# Reshaping a nanobody against a Uma2 family endonuclease

The target was a Uma2 family endonuclease from Chloroflexota, possibly a single domain of it, and the binder was a nanobody. All structures and binding effects described here were computed, not measured.

Target sequence: MVTLARSTVARPDARPGQSSPERLLVGRLRLDLSAFGIDPTAPDFAERFFKMANDNEPYTFEYSGNGELIVMPPAGWESNIGENETNADLAIWRRENGGYACSQNVQFQLPSGAVYIPDAAWITQERYDALRTGEYASTISGAPDFVVEVRSRTDRLAAGLAKMEEWMDGGSRLGWYINPYERRVHVFRAGREIEVLDDPETLTGEDVLPGFVLEVRRLVFARYDELNDNGD

Starting nanobody: EVQLVESGGGLVQPGGSLRLSCTASGMDSIGSVMGWYRQAPGNQRELAATIGSFGSTNYADSVKGRFTISRDKNTVYLQMNSLKPEDTAVYYCHLAANDYGSGYTFYWGQGTQVTVSS

Predicted starting complex, target first:
Amino acid sequence: MVTLARSTVARPDARPGQSSPERLLVGRLRLDLSAFGIDPTAPDFAERFFKMANDNEPYTFEYSGNGELIVMPPAGWESNIGENETNADLAIWRRENGGYACSQNVQFQLPSGAVYIPDAAWITQERYDALRTGEYASTISGAPDFVVEVRSRTDRLAAGLAKMEEWMDGGSRLGWYINPYERRVHVFRAGREIEVLDDPETLTGEDVLPGFVLEVRRLVFARYDELNDNGD
Amino acid sequence: EVQLVESGGGLVQPGGSLRLSCTASGMDSIGSVMGWYRQAPGNQRELAATIGSFGSTNYADSVKGRFTISRDKNTVYLQMNSLKPEDTAVYYCHLAANDYGSGYTFYWGQGTQVTVSS
């Protein structure tokens, strides 16, 4: 039962200034809860958040550093293309190089208390070993060492870049924001200015993922171009 | 070793301003969140403001619009305007540093007193 969705999703009759119901159903819902006194740094917040998220499938949930609850509908098949290609190559690379790679709904909690789910992520073998031998938690503490976010059709660019900044401020060493609709990648490197790549042929894991290469033009951008051609 | 050196506290009248600063030494600024927590007598320590090395900020509701946090590498500044008696507290510099492979390490300054009274 989706009790929250009934009270916050567009009603048939007139929410002046609200987007059409179809846009709300296919896009992210962002609720500014900063005035509600929620402390995301409380010791049990991530566990309570994980349980709330699990109780409300099929939606996924994030909590930003600025107190926004973000509700995401199930991903459409189109938005999955970049994520799938990235995760496939990362999983192959990880088999030979170690660490932990994830392509599932794995929650990470940042020092700010923010709870995010990356489109693809990797952590070092050392961190993975600590998780295996430590007290069980369903949420991983700290940003992944490598993080990827793929822009969906309905995402605002500014919001996606802000999320990447939170990842980097949480400790990620290398991050990719892949924007297939503009054939553009924002590369985030710890301690360096953001680099913007226009229609790059490849992306590399650099010193963070030695030898990792994603053929982003062929495997991602070209696939999205086919969709655009079909869609007018 | 990591050290946090705070400055800028003091006594001001209501409506006045103070600027706090804190410098972290002995660490790389990359992947860190710095800022200020405060503790009034009889209360728990609470967030005032934080800022990451890429510029993401977080403010307590009670200080939004009056406090502005900024950062230059390993030095963080808190500009406190329109101060109220309720802002009277010990302000602690805070650093959350990613230890890359060992998780997070949290550091606290010794605290600087801010007193707002006529």

Residues are numbered sequentially along each chain, not by an antibody scheme.

In the starting model, the nanobody's CDR2 lay against a target helix. Its Phe54 packed on the target's Glu165, Met168, Asp169 and Phe188, while its Ser53 and Ser56 hydrogen-bonded to Asp169. From CDR3, Asn98 and Tyr100 bonded to the backbone of the target's Gly170 and Gly171, respectively, and Tyr104 rested on the target's Pro111 and Gly142. This design was the first running best.

## Trial 1: S102R

The predicted affinity of the S102R variant came out behind the running best. Ser102, in CDR3, had made no steady contact, and with arginine the nanobody had no reliable placement. Repulsion from the target's nearby Arg127 is one possible cause. Serine stayed.

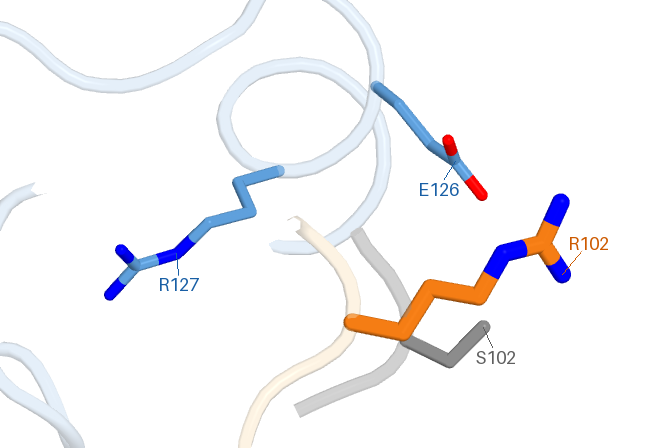
S102R laid onto the earlier pose near target Glu126 and Arg127, with the old side chain gray, the new one orange and target residues blue. Here and below, any dashes link polar atoms that lie close in one sampled model; the text counts only contacts that most of the models share.

## Trial 2: G31S/N98S/G101Y

For this binder, G31S/N98S/G101Y was predicted to help binding greatly. In CDR1, Ser31 gained a hydrogen bond to the backbone of the target's Asp169. In CDR3, Ser98 gave up asparagine's bond to the target's Gly170. Where Gly101 had only grazed the target's Arg127, Tyr101 packed on Glu126 and Arg127.

An aromatic ring can lie well along the carbon stems of such charged residues, but this trial could not apportion credit. All three replacements were carried forward.

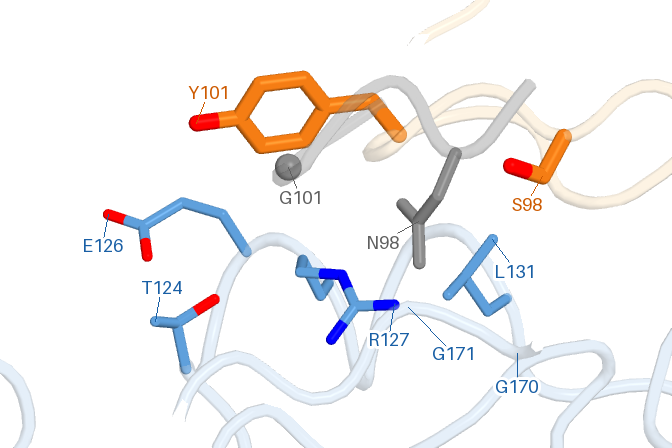
G101Y and N98S with target Glu126, Arg127, Gly170 and Gly171.

## Trial 3: S102L

In terms of predicted binding, S102L left the nanobody on par with the running best. Leucine, like serine, merely brushed the target's Leu131, so the extra hydrophobic bulk apparently found little to cover. It was not kept.

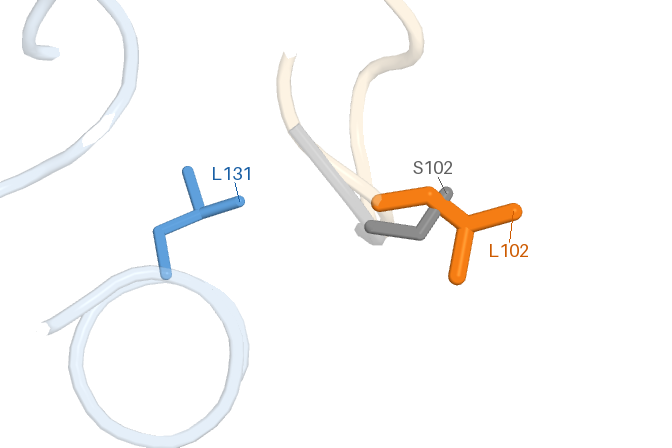
S102L beside target Leu131.

## Trial 4: F54K

F54K likely made the nanobody a far looser binder than the running best. The Phe54 ring had covered the target's Met168 and Phe188, along with Glu165 and Asp169, and the lysine variant could not be placed with confidence. Despite its acidic residues, this patch seemed to need a nonpolar surface more than a positive charge. Phenylalanine remained.

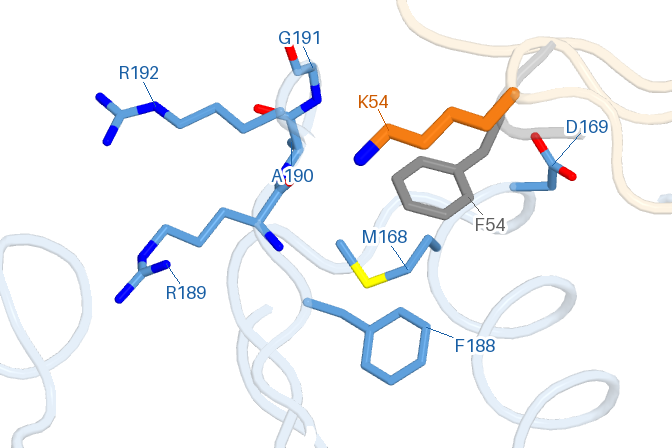
F54K laid onto the earlier pose near target Met168, Asp169 and Phe188.

## Trial 5: A96W

The computed affinity of the A96W variant fell short of the running best. At the base of CDR3, tryptophan kept alanine's contact with the target's Pro111 and also reached Gly170. However, the binder's Val33 lost Pro111, and its Ser31 switched its bond from the target's Asp169 to Met168. The large ring may have displaced its neighbours, and it was dropped.

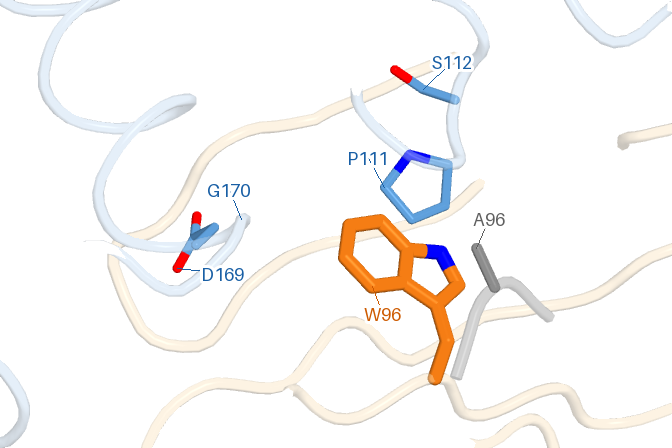
A96W with target Pro111, Ser112, Asp169 and Gly170.

## Trial 6: S31G

S31G, which restored the original glycine, was predicted to help binding. Position 31 lost its hydrogen bond to the target's Asp169, but the binder's Ser32 formed a backbone-to-backbone bond with that residue. The binder's Ile30 also settled on the target's Gly171, and its Ser98 bonded to the backbone of Gly170.

Glycine probably let CDR1 fit more closely, which also suggests that the gain in trial 2 came from N98S, G101Y or both. This variant became the running best.

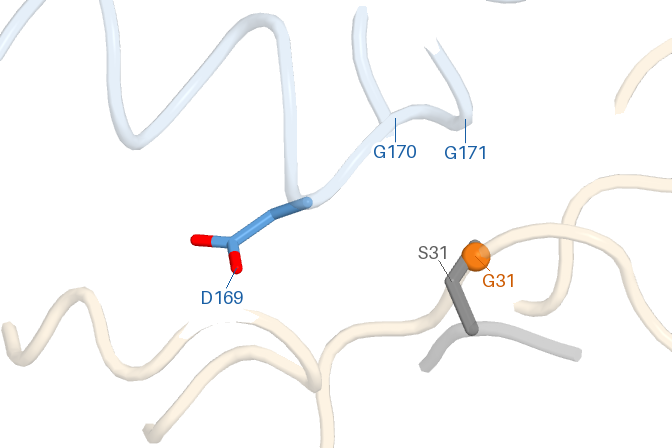
S31G beside target Asp169, Gly170 and Gly171.

## Trial 7: S32H

S32H presumably left the nanobody level with the running best in binding the target. Histidine preserved the bond between the CDR1 backbone and that of the target's Asp169, an interaction that needs no particular side chain. Serine was retained.

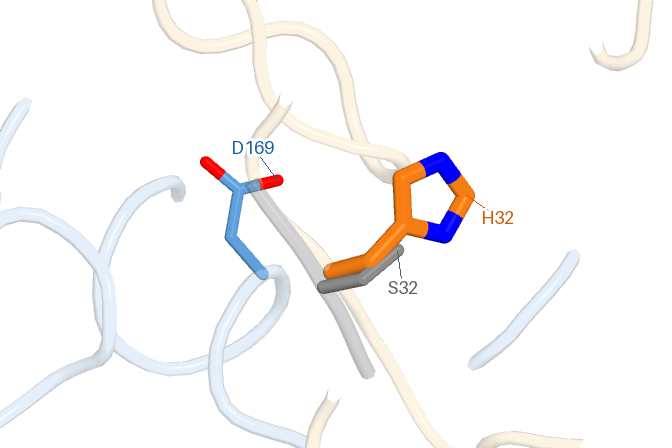
S32H beside target Asp169.

## Trial 8: I30T

I30T likely made the nanobody a looser binder than the running best. Isoleucine had packed on the target's Gly171, which the smaller, more polar threonine hardly reached. In CDR2, Gly55 also lost its backbone bond to the target's Asp169. A glycine leaves backbone exposed, and the longer nonpolar side chain may have covered it better. Isoleucine stayed.

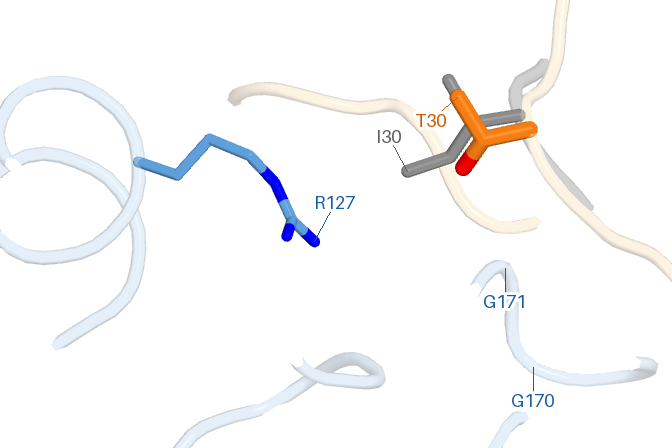
I30T with target Arg127, Gly170 and Gly171.

## Trial 9: G31N

The modelled affinity of the G31N variant trailed that of the running best. Asparagine made only glancing contact. The binder's Ile30 lost the target's Gly171, and its Ser32 and Gly55 lost their backbone bonds to Asp169, although its Ser56 gained one. As with serine, a side chain here seemed to disturb the loop's fit, so glycine was kept.

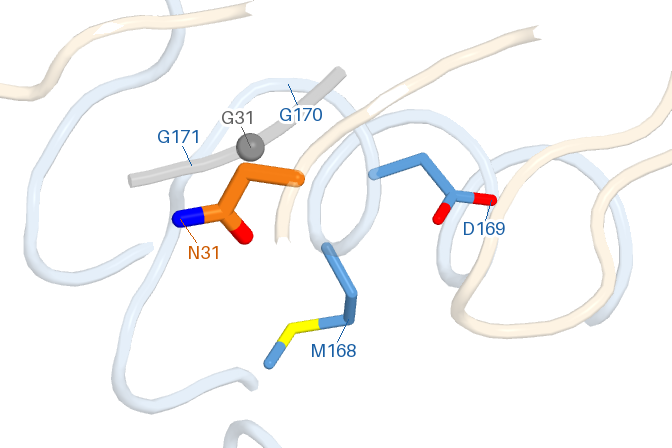
G31N beside target Met168, Asp169, Gly170 and Gly171.

## Trial 10: I30T/S98Y/S102A

I30T/S98Y/S102A was predicted to hinder binding severely, and no dependable complex emerged. I30T had already been unfavorable alone. Tyrosine may have been too bulky where Ser98 bonded to the target's Gly170, while Ser102 had had little contact to lose. The effects could not be separated, and the set was discarded.

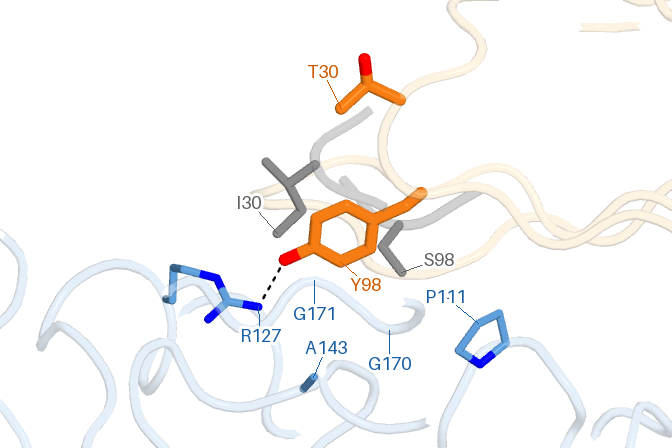
S98Y and I30T with target Pro111, Arg127, Gly170 and Gly171.

## Trial 11: S56F/Y101R/G103L

In terms of binding the target, S56F/Y101R/G103L presumably made the nanobody far inferior to the running best. Its position on the target became uncertain. Previously, Ser56 had packed on the target's Glu165, Tyr101 on Glu126 and Ala130, and Gly103 had skimmed Leu131 and Ser141. Crowding at the two small residues or loss of the ring could have been responsible. None of these replacements was kept.

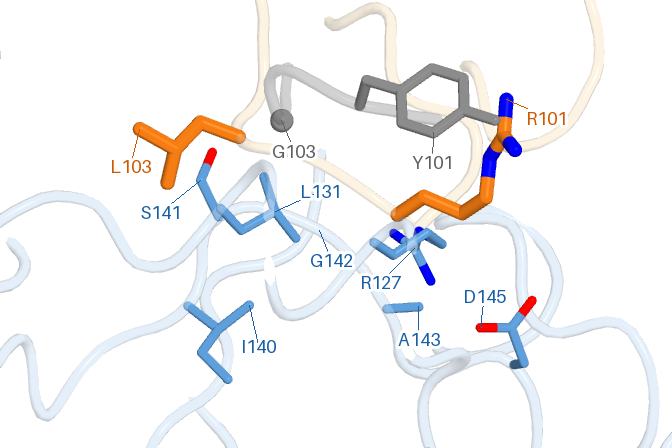
Y101R and G103L laid onto the earlier pose near target Arg127, Leu131, Ser141 and Asp145.

## Trial 12: V33Y/G55K/F106M

V33Y/G55K/F106M likely made the nanobody a much looser binder than the running best. Tyr33 kept valine's contacts with the target's Pro111 and Ser112 and added Asp169, while Met106 still packed on the target's Thr41. Lys55 lacked glycine's backbone bond to Asp169, and the binder's Phe54 stopped packing on that residue. A disturbed CDR2 turn is plausible, though no replacement was isolated. The set was dropped.

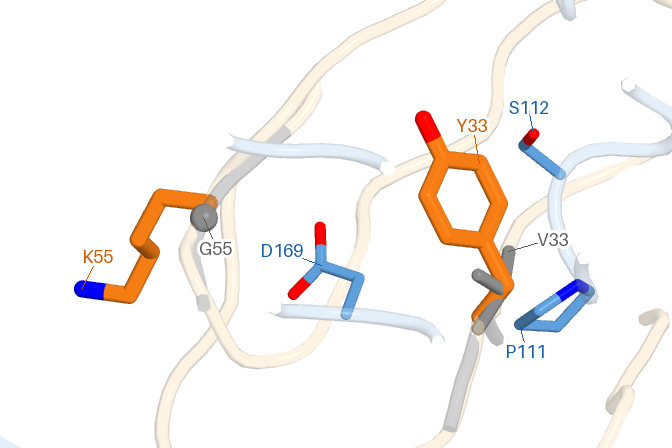
V33Y and G55K with target Pro111, Ser112 and Asp169.

## Trial 13: Y104F

The predicted affinity of the Y104F variant came out about even with the running best. Removing this CDR3 hydroxyl ended a hydrogen bond to the target's Gln109, but the ring still packed on Gln109, Leu110, Pro111 and Ser141. Either the bond mattered little or shifts elsewhere offset its loss. The running best was unchanged.

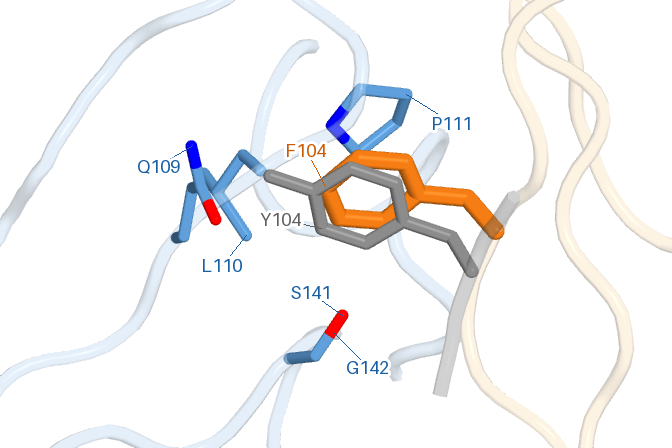
Y104F with target Gln109, Leu110, Pro111 and Ser141.

## Trial 14: Y104T

For this binder, Y104T was computed to help binding. Threonine gave up the target's Gln109 and Leu110, kept Pro111 and formed a backbone hydrogen bond to Ser141. Elsewhere, the binder's Ser98 lost its bond to the target's Gly170. Since phenylalanine had been neutral, shedding the ring may have let CDR3 seat more comfortably. The replacement was carried forward.

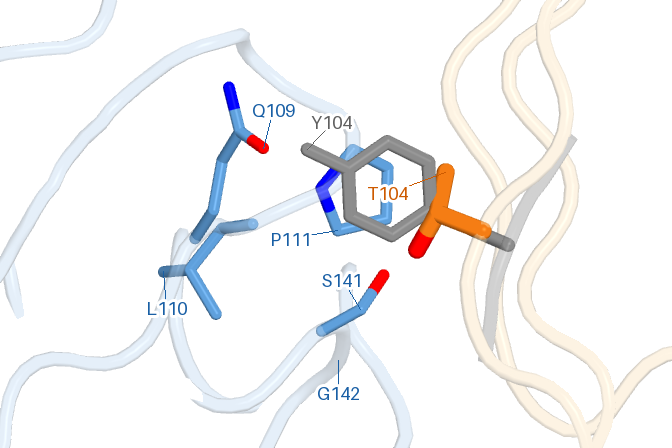
Y104T with target Gln109, Pro111, Ser141 and Gly142.

## Trial 15: F54Y/Y101G/T104Y

F54Y/Y101G/T104Y presumably left the nanobody far inferior to the running best at binding, and no convincing placement was found. It removed the ring that lay on the target's Glu126, Arg127 and Ala130, undid the preceding gain, and added a hydroxyl at the patch around the target's Met168 and Phe188. Any of these could have contributed, and none was adopted.

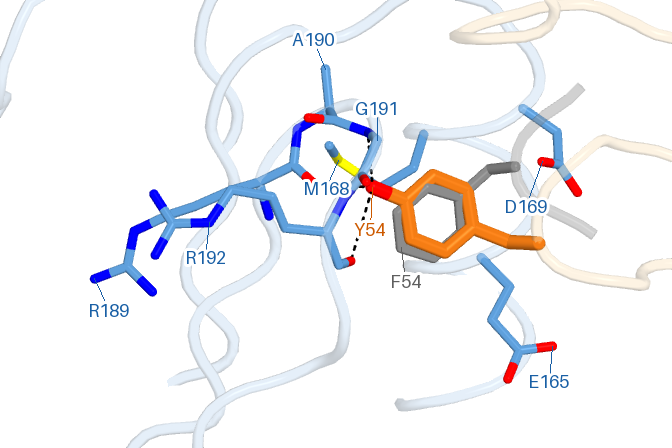
F54Y with target Glu165, Met168, Asp169 and Arg192.

## What this target wants from a binder

The overall best design came from trial 14. It carried N98S, G101Y and Y104T and was predicted, with a confident interface, to bind far better than the start.

Final nanobody: EVQLVESGGGLVQPGGSLRLSCTASGMDSIGSVMGWYRQAPGNQRELAATIGSFGSTNYADSVKGRFTISRDKNTVYLQMNSLKPEDTAVYYCHLAASDYYSGTTFYWGQGTQVTVSS

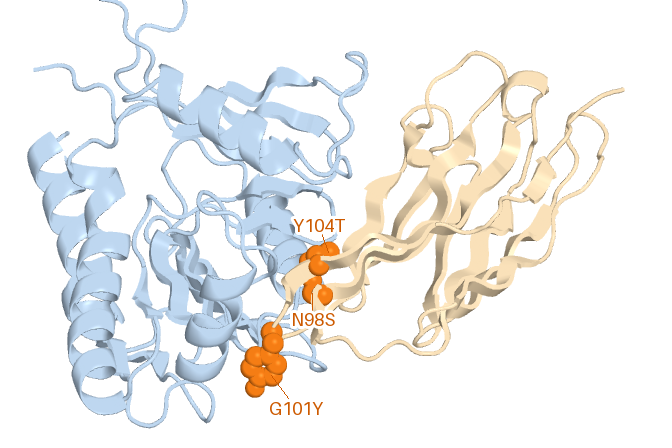
The final complex, with the target pale blue, the binder pale orange and side chains that differ from the start as orange spheres.

The predictions favor two aromatic anchors on the binder. Phe54 covered the target's Met168, Phe188 and Ile194, while Tyr101, never tested alone, lay along the helix bearing Glu126, Arg127 and Ala130. The binder's Tyr100 was never varied, but it hydrogen-bonded to the target's Thr124 and Asp145.

Between these patches, the models favor a close fit around the target's Asp169, held largely through the backbone of binder residues 32, 53, 54 and 55. That fit appears best served by glycine at binder position 31 and a nonpolar isoleucine at 30. Near the target's Pro111, compact side chains are preferred, namely the binder's Ala96 and Thr104.

Binder positions 32 and 102 tolerated histidine and leucine, respectively, without benefit. The predictions argue against lysine at 54, arginine at 102, tryptophan at 96, and serine or asparagine at 31, where one more hydrogen bond seemed worth less than a well-seated loop.